Student: The target is a phage tail tube protein from Negativicutes: MSGTPVDGVDFLISVNTGTSDLPAYKILGGQRSATFKRQADEIDASSKTSEGWKDTIPGLRSWGIDADALVLEGDEAYAKLDECYMNRTPVDIKYTRKDGSFWTGKATITDLSESSPHNDVATYTLTLSGIGKPVRTEAEIAGEEDNA

The starting design is a 93-residue minibinder: SLIRAVIRLQAILPEAAERGDMRAAARIQSLIQRAERVIEGEIDDYDEIIEILEEIKEILENHPDSEEAIESIDELVERYRRRAERRRARAAQ

Predicted complex (target, then binder):
């Protein structure tokens, strides 16, 4: 029993190249794939009376993003990620779905690795570990895009 | 919205780069950046916005699975044309 493959259910990853007070989110240009993850730890609550069976309760929640992208000249988002990684500073991230709804949050860059495959196009992988709770903003469905 | 079109462009860009068409990849990257400025409200000239939207449409028309994005672009072009007409009407008073 196989379903039709769903490809291209995509979202935009944007990186704040400005400040928290005056944000300037720039789209990650060469994105090939990305995963927005939300996970919870399990806490082992087993006791001697559990008779060898594992008891678990919910632990801390976390979120993160794994992404794979091309290294493109002039990509302001990539430049900001590189800067933040080298400075050990967190980065503000926006994750936008195609309906216009989005999540924002601060994250630590835990992987920013470049690779140069034989076809001459450089790629990089990005792993973001969320800091605290992300904030969701709903899409503005009833309105037009008046700011344009 | 323009978000759907940008998502589609992001899917097309790596395909172009992986087949070695770096000129197409660079053009698409530039369009994504210009579309971002439209999304963020950084462009005040409605004719410039329409030009960006039509260039995006030109790319999308050459790629499968772009019908929804093209429809969104057509709707936006009409909205910006109406806004440009209203602005011209006010300026003529």
């Amino acid at each position: 029993m196989s379903g039709t493959p769903v490809d291209g259910v995509d979202f935009l990853i944007s990186v704040n190249t400005g400040t928290s007070d005056l944000p300037a989110y720039k789209i990650l240009g060469g994105q090939r794939s990305a995963t927005f993850k939300r996970q919870a730890d399990e806490i082992d609550a087993s006791s001697k009376t559990s008779e060898g069976w594992k008891d678990t309760i919910p632990g801390l929640r976390s979120w993160g993003i794994d992404a794979d992208a091309l290294v493109l000249e002039g990509d302001e988002a990539y430049a900001k990620l590189d800067e933040c990684y080298m400075n050990r500073t967190p980065v503000d991230i926006k994750y936008t779905r195609k309906d216009g709804s989005f999540w924002t949050g601060k994250a630590t860059i835990t992987d920013l690795s470049e690779s140069s495959p034989h076809n001459d196009v450089a790629t990089y992988t990005l792993t973001l570990s969320g800091i605290g709770k992300p904030v969701r903003t709903e899409a503005e469905i009833a309105g037009e895009e008046d700011n344009a | 919205s323009l978000i759907r079109a940008v998502i589609r462009l992001q899917a097309i860009l790596p395909e172009a780069a992986e087949r070695g068409d770096m000129r197409a990849a660079a053009r698409i990257q530039s369009l994504i950046q210009r579309a971002e400025r439209v999304i963020e409200g950084e462009i005040d000239d409605y004719d410039e916005i329409i030009e960006i939207l039509e260039e995006i449409k030109e790319i999308l028309e050459n790629h499968p699975d772009s019908e929804e994005a093209i429809e969104s672009i057509d709707e936006l072009v009409e909205r910006y044309r109406r806004r440009a007409e209203r602005r011209r009407a006010r300026a003529a008073q």

Where do they meet?

Tutor: The binder's first helix lays I3, V6 and I7 against a patch formed by target F11, L12, T96 and K98, while binder E18 pairs with target R32. The second helix meets target K26, I27 and the loop from L72 to G74. Arginines on the fourth helix reach the target's acidic tail. All structures and binding changes here are predictions, not measurements.

Student: Say whether Q29K with V38L raises predicted binding.

Tutor: It doesn't; it lowers it. Binder Q29, on the second helix, rests against target L72 and hydrogen-bonds to the E73 backbone. Lysine keeps the L72 contact but trades that bond for a salt bridge with target D75. That may be a poor exchange, although V38L, which has no lasting contact with the target, could also contribute.

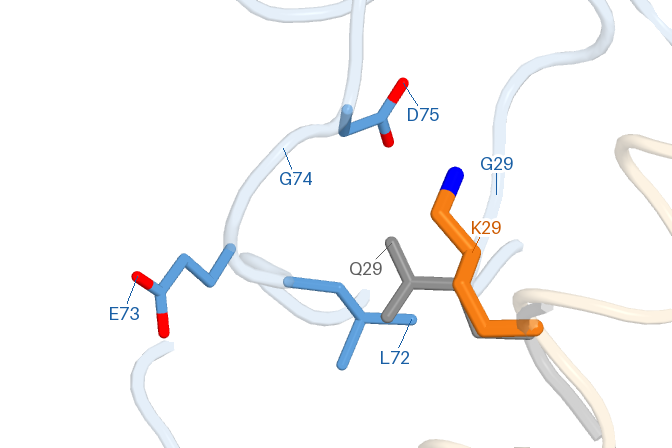
Q29K beside target L72, E73 and D75, with the old side chain gray, the new one orange and target residues blue. Throughout, dashed lines are the polar contacts of just the one model drawn; a bond that most other predictions lack is treated as absent in the text.

Student: Is modelled binding enhanced by E36M?

Tutor: No, diminished. This second-helix glutamate hydrogen-bonds to the backbone of target K26 and I27. Methionine still touches I27 but loses those bonds, and the links from binder Q33 to target G74 and binder R83 to target E144 go too. This stretch of backbone seems to want a polar partner.

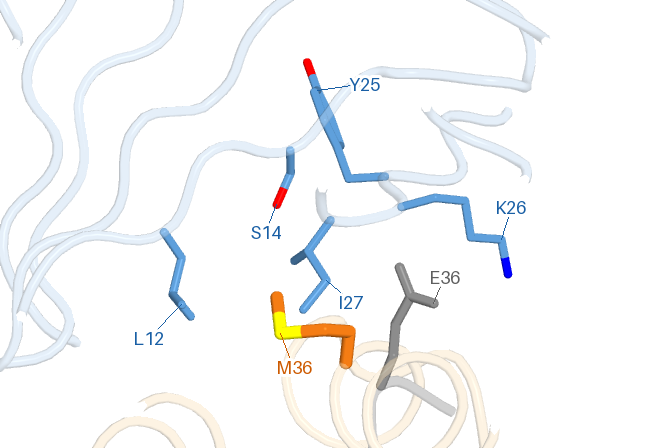
E36M near target K26 and I27.

Student: Is the I3V, I7L variant predicted to be a poorer binder than the running best?

Tutor: No, an equivalent one. On the first helix, valine keeps I3's contacts with target L12, T96 and K98. Leucine keeps I7's with target F11, L12 and K98 and adds V9 and D10, while binder R83 loses target E144. The patch appears to accept these similar aliphatic side chains without rewarding the extra reach.

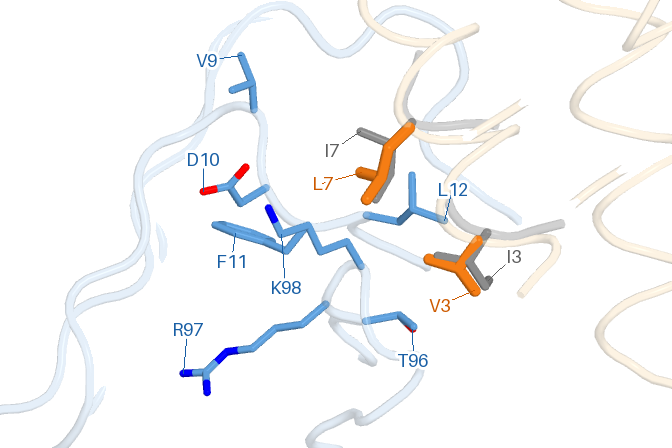
I3V and I7L with target F11, L12, T96 and K98.

Student: Say whether R83N raises computed binding.

Tutor: It doesn't; binding is flat. This fourth-helix arginine forms salt bridges with target E144 and D146, whereas asparagine only grazes D146. A new bridge from binder E42 to target K26 may compensate, or charge pairs with the tail may simply be worth little.

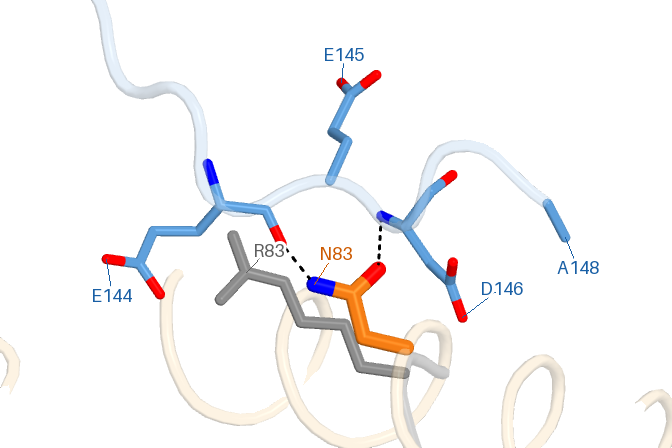
R83N near target E144 and D146.

Student: Does Y80F enhance binding in the prediction?

Tutor: No, it is essentially unaltered. The substitution removes a hydroxyl from the fourth helix, and neither ring makes lasting contact with the target.

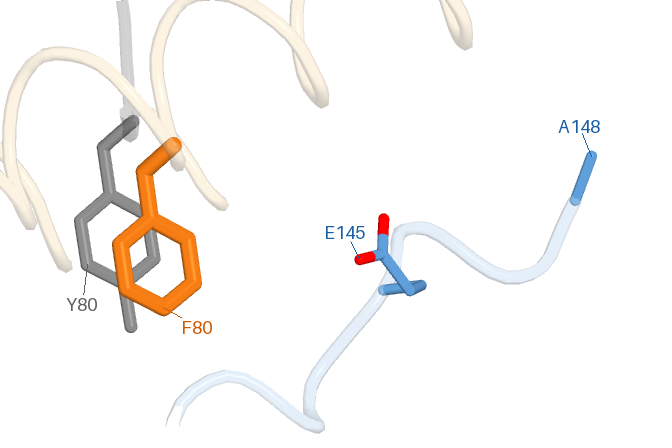
Y80F with target E145 and A148.

Student: Is the Y46F, R83K variant expected to bind more poorly than the running best?

Tutor: No, about equally. Binder Y46, on the third helix, only brushes target A148, and phenylalanine has no regular partner. Lysine at binder position 83 lies against target D146 without arginine's salt bridges, again suggesting that those are dispensable.

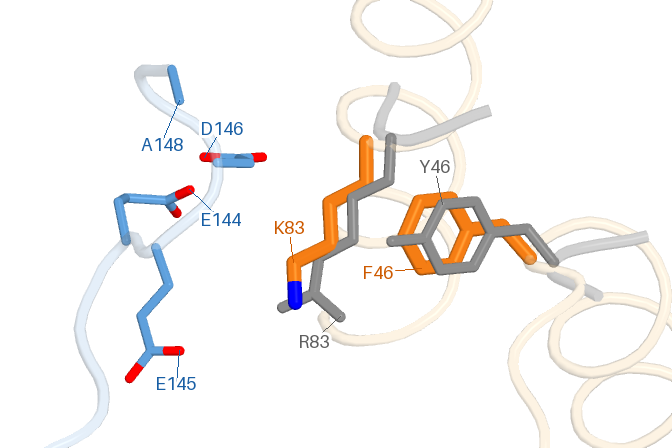
R83K and Y46F with target E144, D146 and A148.

Student: Say whether L2F with Q29R raises predicted binding.

Tutor: It doesn't; it lowers it. Arginine only skims the target loop from L72 to D75, giving up glutamine's packing and backbone bond. The binder shifts, and its Q33 and R83 lose their links to target G74 and E144. Binder position 2 stays off the interface, so arginine is the likelier cause, though this trial doesn't isolate it.

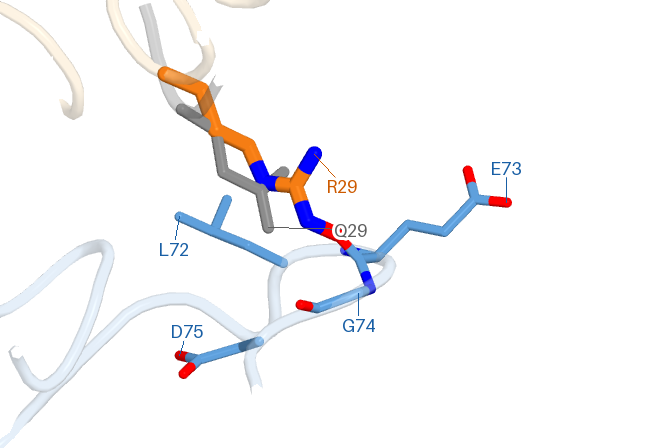
Q29R beside target L72, E73, G74 and D75.

Student: Is modelled binding enhanced by I7F with E18R?

Tutor: No, diminished. On the first helix, E18R removes the salt bridge with target R32. Phenylalanine reaches target D10 and R97, but binder I3 comes away from target L12 and T96, and binder R4 from target K98. Binder Q10 and Q33 gain contacts, evidently not enough. Either the ring's bulk or the charge reversal could be responsible.

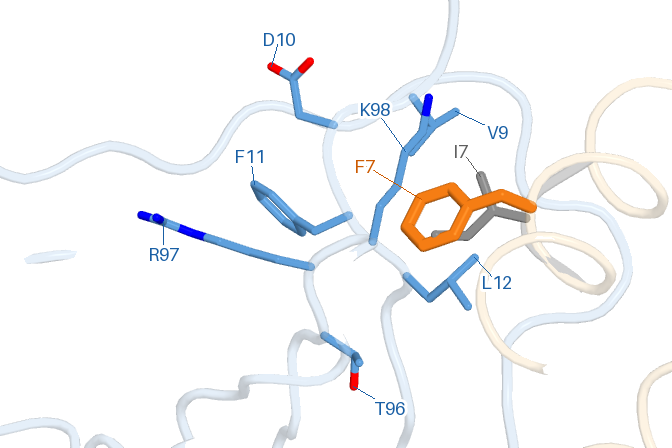
I7F among target D10, F11, L12, R97 and K98.

Student: Is the S1M, I3L variant a poorer predicted binder than the running best?

Tutor: Yes, far poorer. Binder S1 originally just brushes target K98, and binder I3 fits against target L12, T96 and K98. The variant can't be placed reliably on the target, so there are no new contacts to explain the loss. Position 3 might need the beta branching shared by isoleucine and valine, but the methionine could equally be at fault.

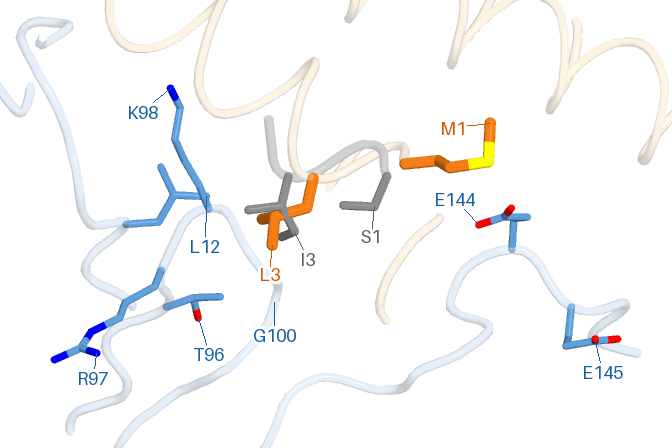
I3L and S1M with target L12, T96 and K98.

Student: Say whether S1K with Q29Y raises computed binding.

Tutor: It doesn't; it lowers it sharply. Lysine adds positive charge where the binder begins, near target K98, and tyrosine replaces the glutamine bonded to the target's E73 backbone. No trustworthy bound arrangement emerges, so charge repulsion and a badly fitting ring are only guesses.

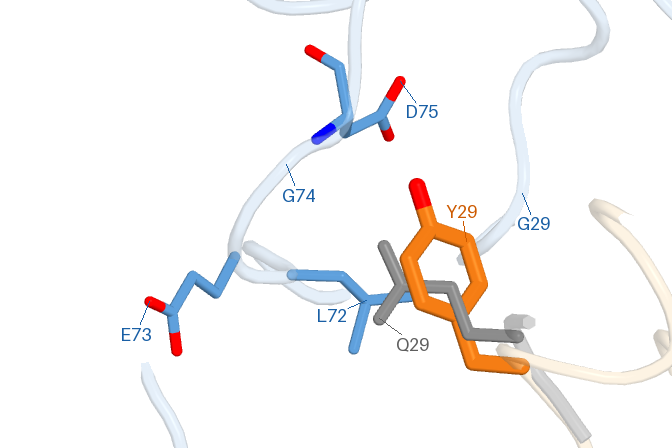
Q29Y near target L72, E73 and D75.

Student: Is predicted binding enhanced by L2R with I7S?

Tutor: No, diminished. Binder position 2 again has no lasting contact. With serine, position 7 leaves target F11 and L12 for G8 and V9, making a backbone-to-backbone hydrogen bond with V9, and binder R4 loses target K98. The new bond probably can't repay the lost hydrophobic packing.

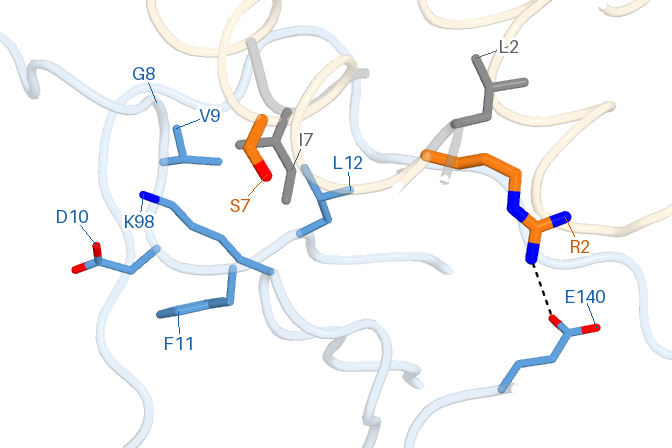
I7S and L2R with target G8, V9, F11 and L12.

Student: Is the Q29A, I32S variant modelled as a poorer binder than the running best?

Tutor: Yes, a much poorer one. On the second helix, Q29 holds target L72 and E73, and I32 leans on target I27. Shortening both plausibly strips that helix of support, but the variant's placement is too uncertain to show what is lost.

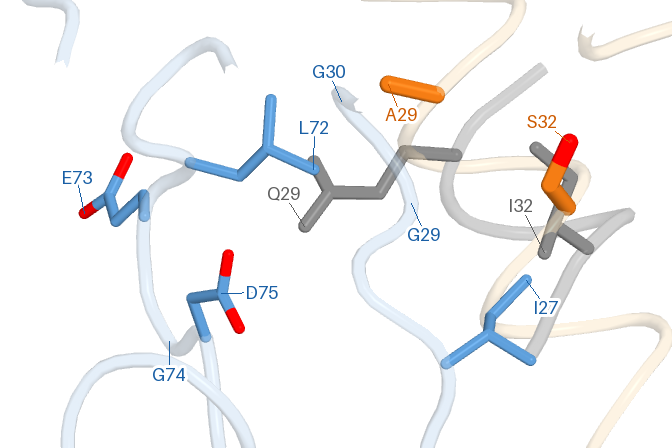
Q29A and I32S with target I27, L72 and E73.

Student: Say whether Q10L raises binding in the prediction.

Tutor: It doesn't; binding is flat. Binder Q10, on the first helix, hydrogen-bonds to the backbone of target L28. Leucine's side chain can't, but it settles against target L12, I27 and G29. The added packing seems roughly to offset the missing bond.

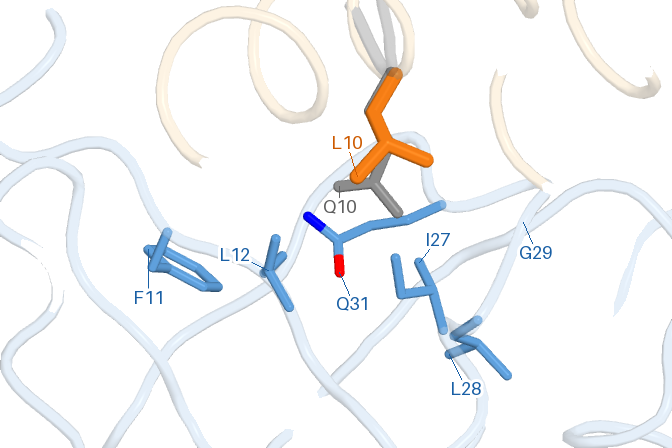
Q10L beside target L12, I27, L28 and G29.

Student: Is computed binding enhanced by Q10N?

Tutor: Yes, enhanced. Asparagine keeps the bond to the target's L28 backbone, adds one to the G30 backbone and lies against G29. Binder P14 also gains contact with target G30, though binder R83 loses target E144. The amide is one carbon shorter, which probably suits a glycine loop whose backbone can be approached closely. Q10N is carried forward in the new running best.

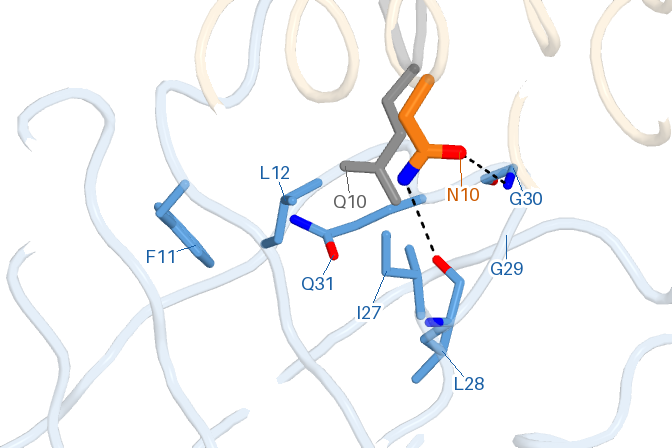
Q10N beside target L28, G29 and G30.

Student: Does adding R4Q and R83Y give a poorer predicted binder than this running best?

Tutor: No, an equivalent one. On the first helix, glutamine touches target K98 as arginine does, and binder S1 gains a bond to that lysine's backbone. Binder R83 has no lasting contact in the running best, while tyrosine lies on target E145 and D146 and bonds to the D146 backbone. Contacts with the tail again seem to count for little. Neither substitution is kept.

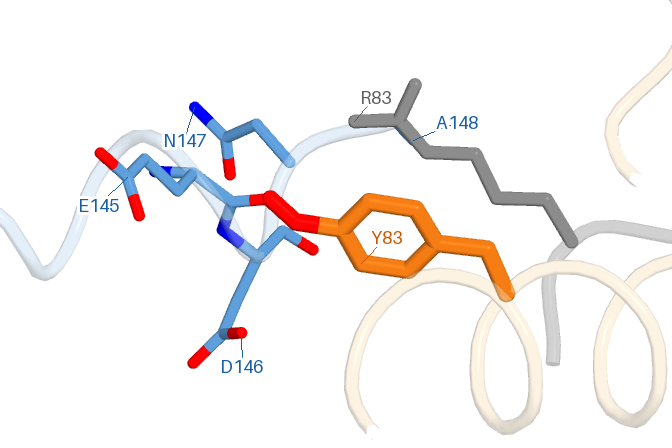
R83Y near target E145 and D146.

Student: Say whether V6L with Q29W raises modelled binding.

Tutor: It does. On the first helix, position 6 moves its contact from target L12 to I27. Tryptophan keeps glutamine's contact with target L72 and its hydrogen bond to the E73 backbone, and spreads onto target G29 and D75. An indole offers both a broad face and an NH donor, which may suit this spot, but the trial can't divide the credit. Both substitutions join Q10N in the running best.

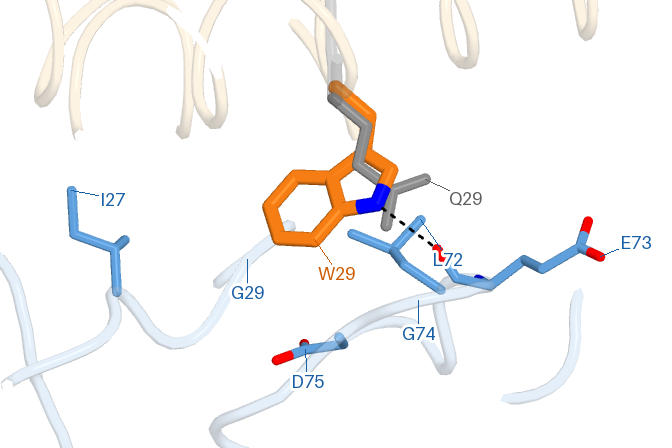
Q29W among target G29, L72, E73 and D75.

Student: Is predicted binding enhanced by I7F with E15D?

Tutor: No, diminished. Binder position 15, on the first helix, has no regular partner either way. Phenylalanine adds target V9 and R97, but binder N10 loses its bond to target L28 and its contact with G29, and binder R4 leaves target K98. As in the earlier I7F trial, the ring appears to gain contacts at its neighbours' expense.

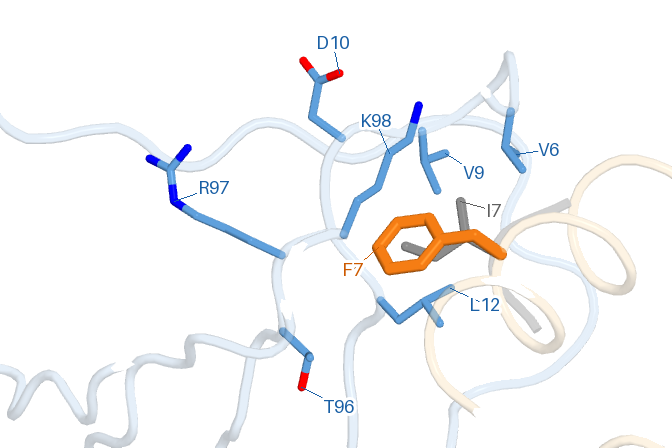
I7F with target V9, D10, L12, R97 and K98.

Student: Is the E18R, W29H variant expected to be a poorer binder than the running best?

Tutor: Yes, a poorer one. Arginine again forfeits the salt bridge with target R32. Histidine still touches target L72 and D75, but the smaller ring loses target G29 and the E73 backbone bond. Either loss could matter, and they can't be separated here.

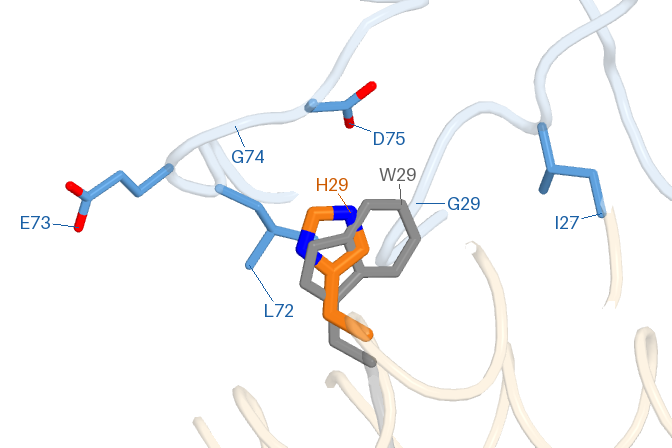
W29H beside target G29, L72, E73 and D75.

Student: Which design comes out best overall?

Tutor: The one carrying V6L, Q10N and Q29W: SLIRALIRLNAILPEAAERGDMRAAARIWSLIQRAERVIEGEIDDYDEIIEILEEIKEILENHPDSEEAIESIDELVERYRRRAERRRARAAQ

It is predicted to bind far better than the starting design, and its interface is modelled with confidence.

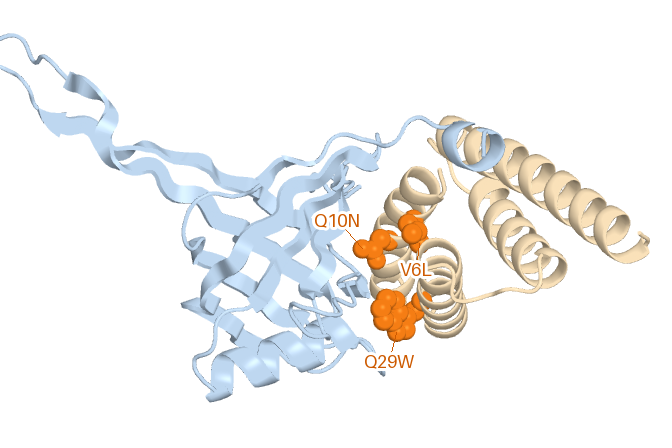
The whole final complex, with the target pale blue, the binder pale orange and the V6L, Q10N and Q29W side chains as orange spheres.

Student: So what does this target want from a binder?

Tutor: The predictions favor hydrogen bonds to the target's backbone, with hydrophobic packing around them. The clearest cases, each tested alone, are asparagine at binder position 10, for target L28 and G30, and glutamate at 36, for target I27. Tryptophan at binder position 29, covering target L72 while bonding to E73, is favored together with leucine at 6.

They also favor aliphatic side chains at binder positions 3 and 7, by target L12 and K98, and probably glutamate at 18, opposite target R32. The binder's fourth-helix positions 80 and 83 look tolerant, with little to gain from the acidic tail.

The predictions argue against methionine at binder position 36. Less certainly, because the substitutions come in pairs, they argue against phenylalanine or serine at 7, a positive charge at 18, and side chains at 29 that give up the backbone bond. The combinations to avoid most are S1M with I3L, S1K with Q29Y, and Q29A with I32S.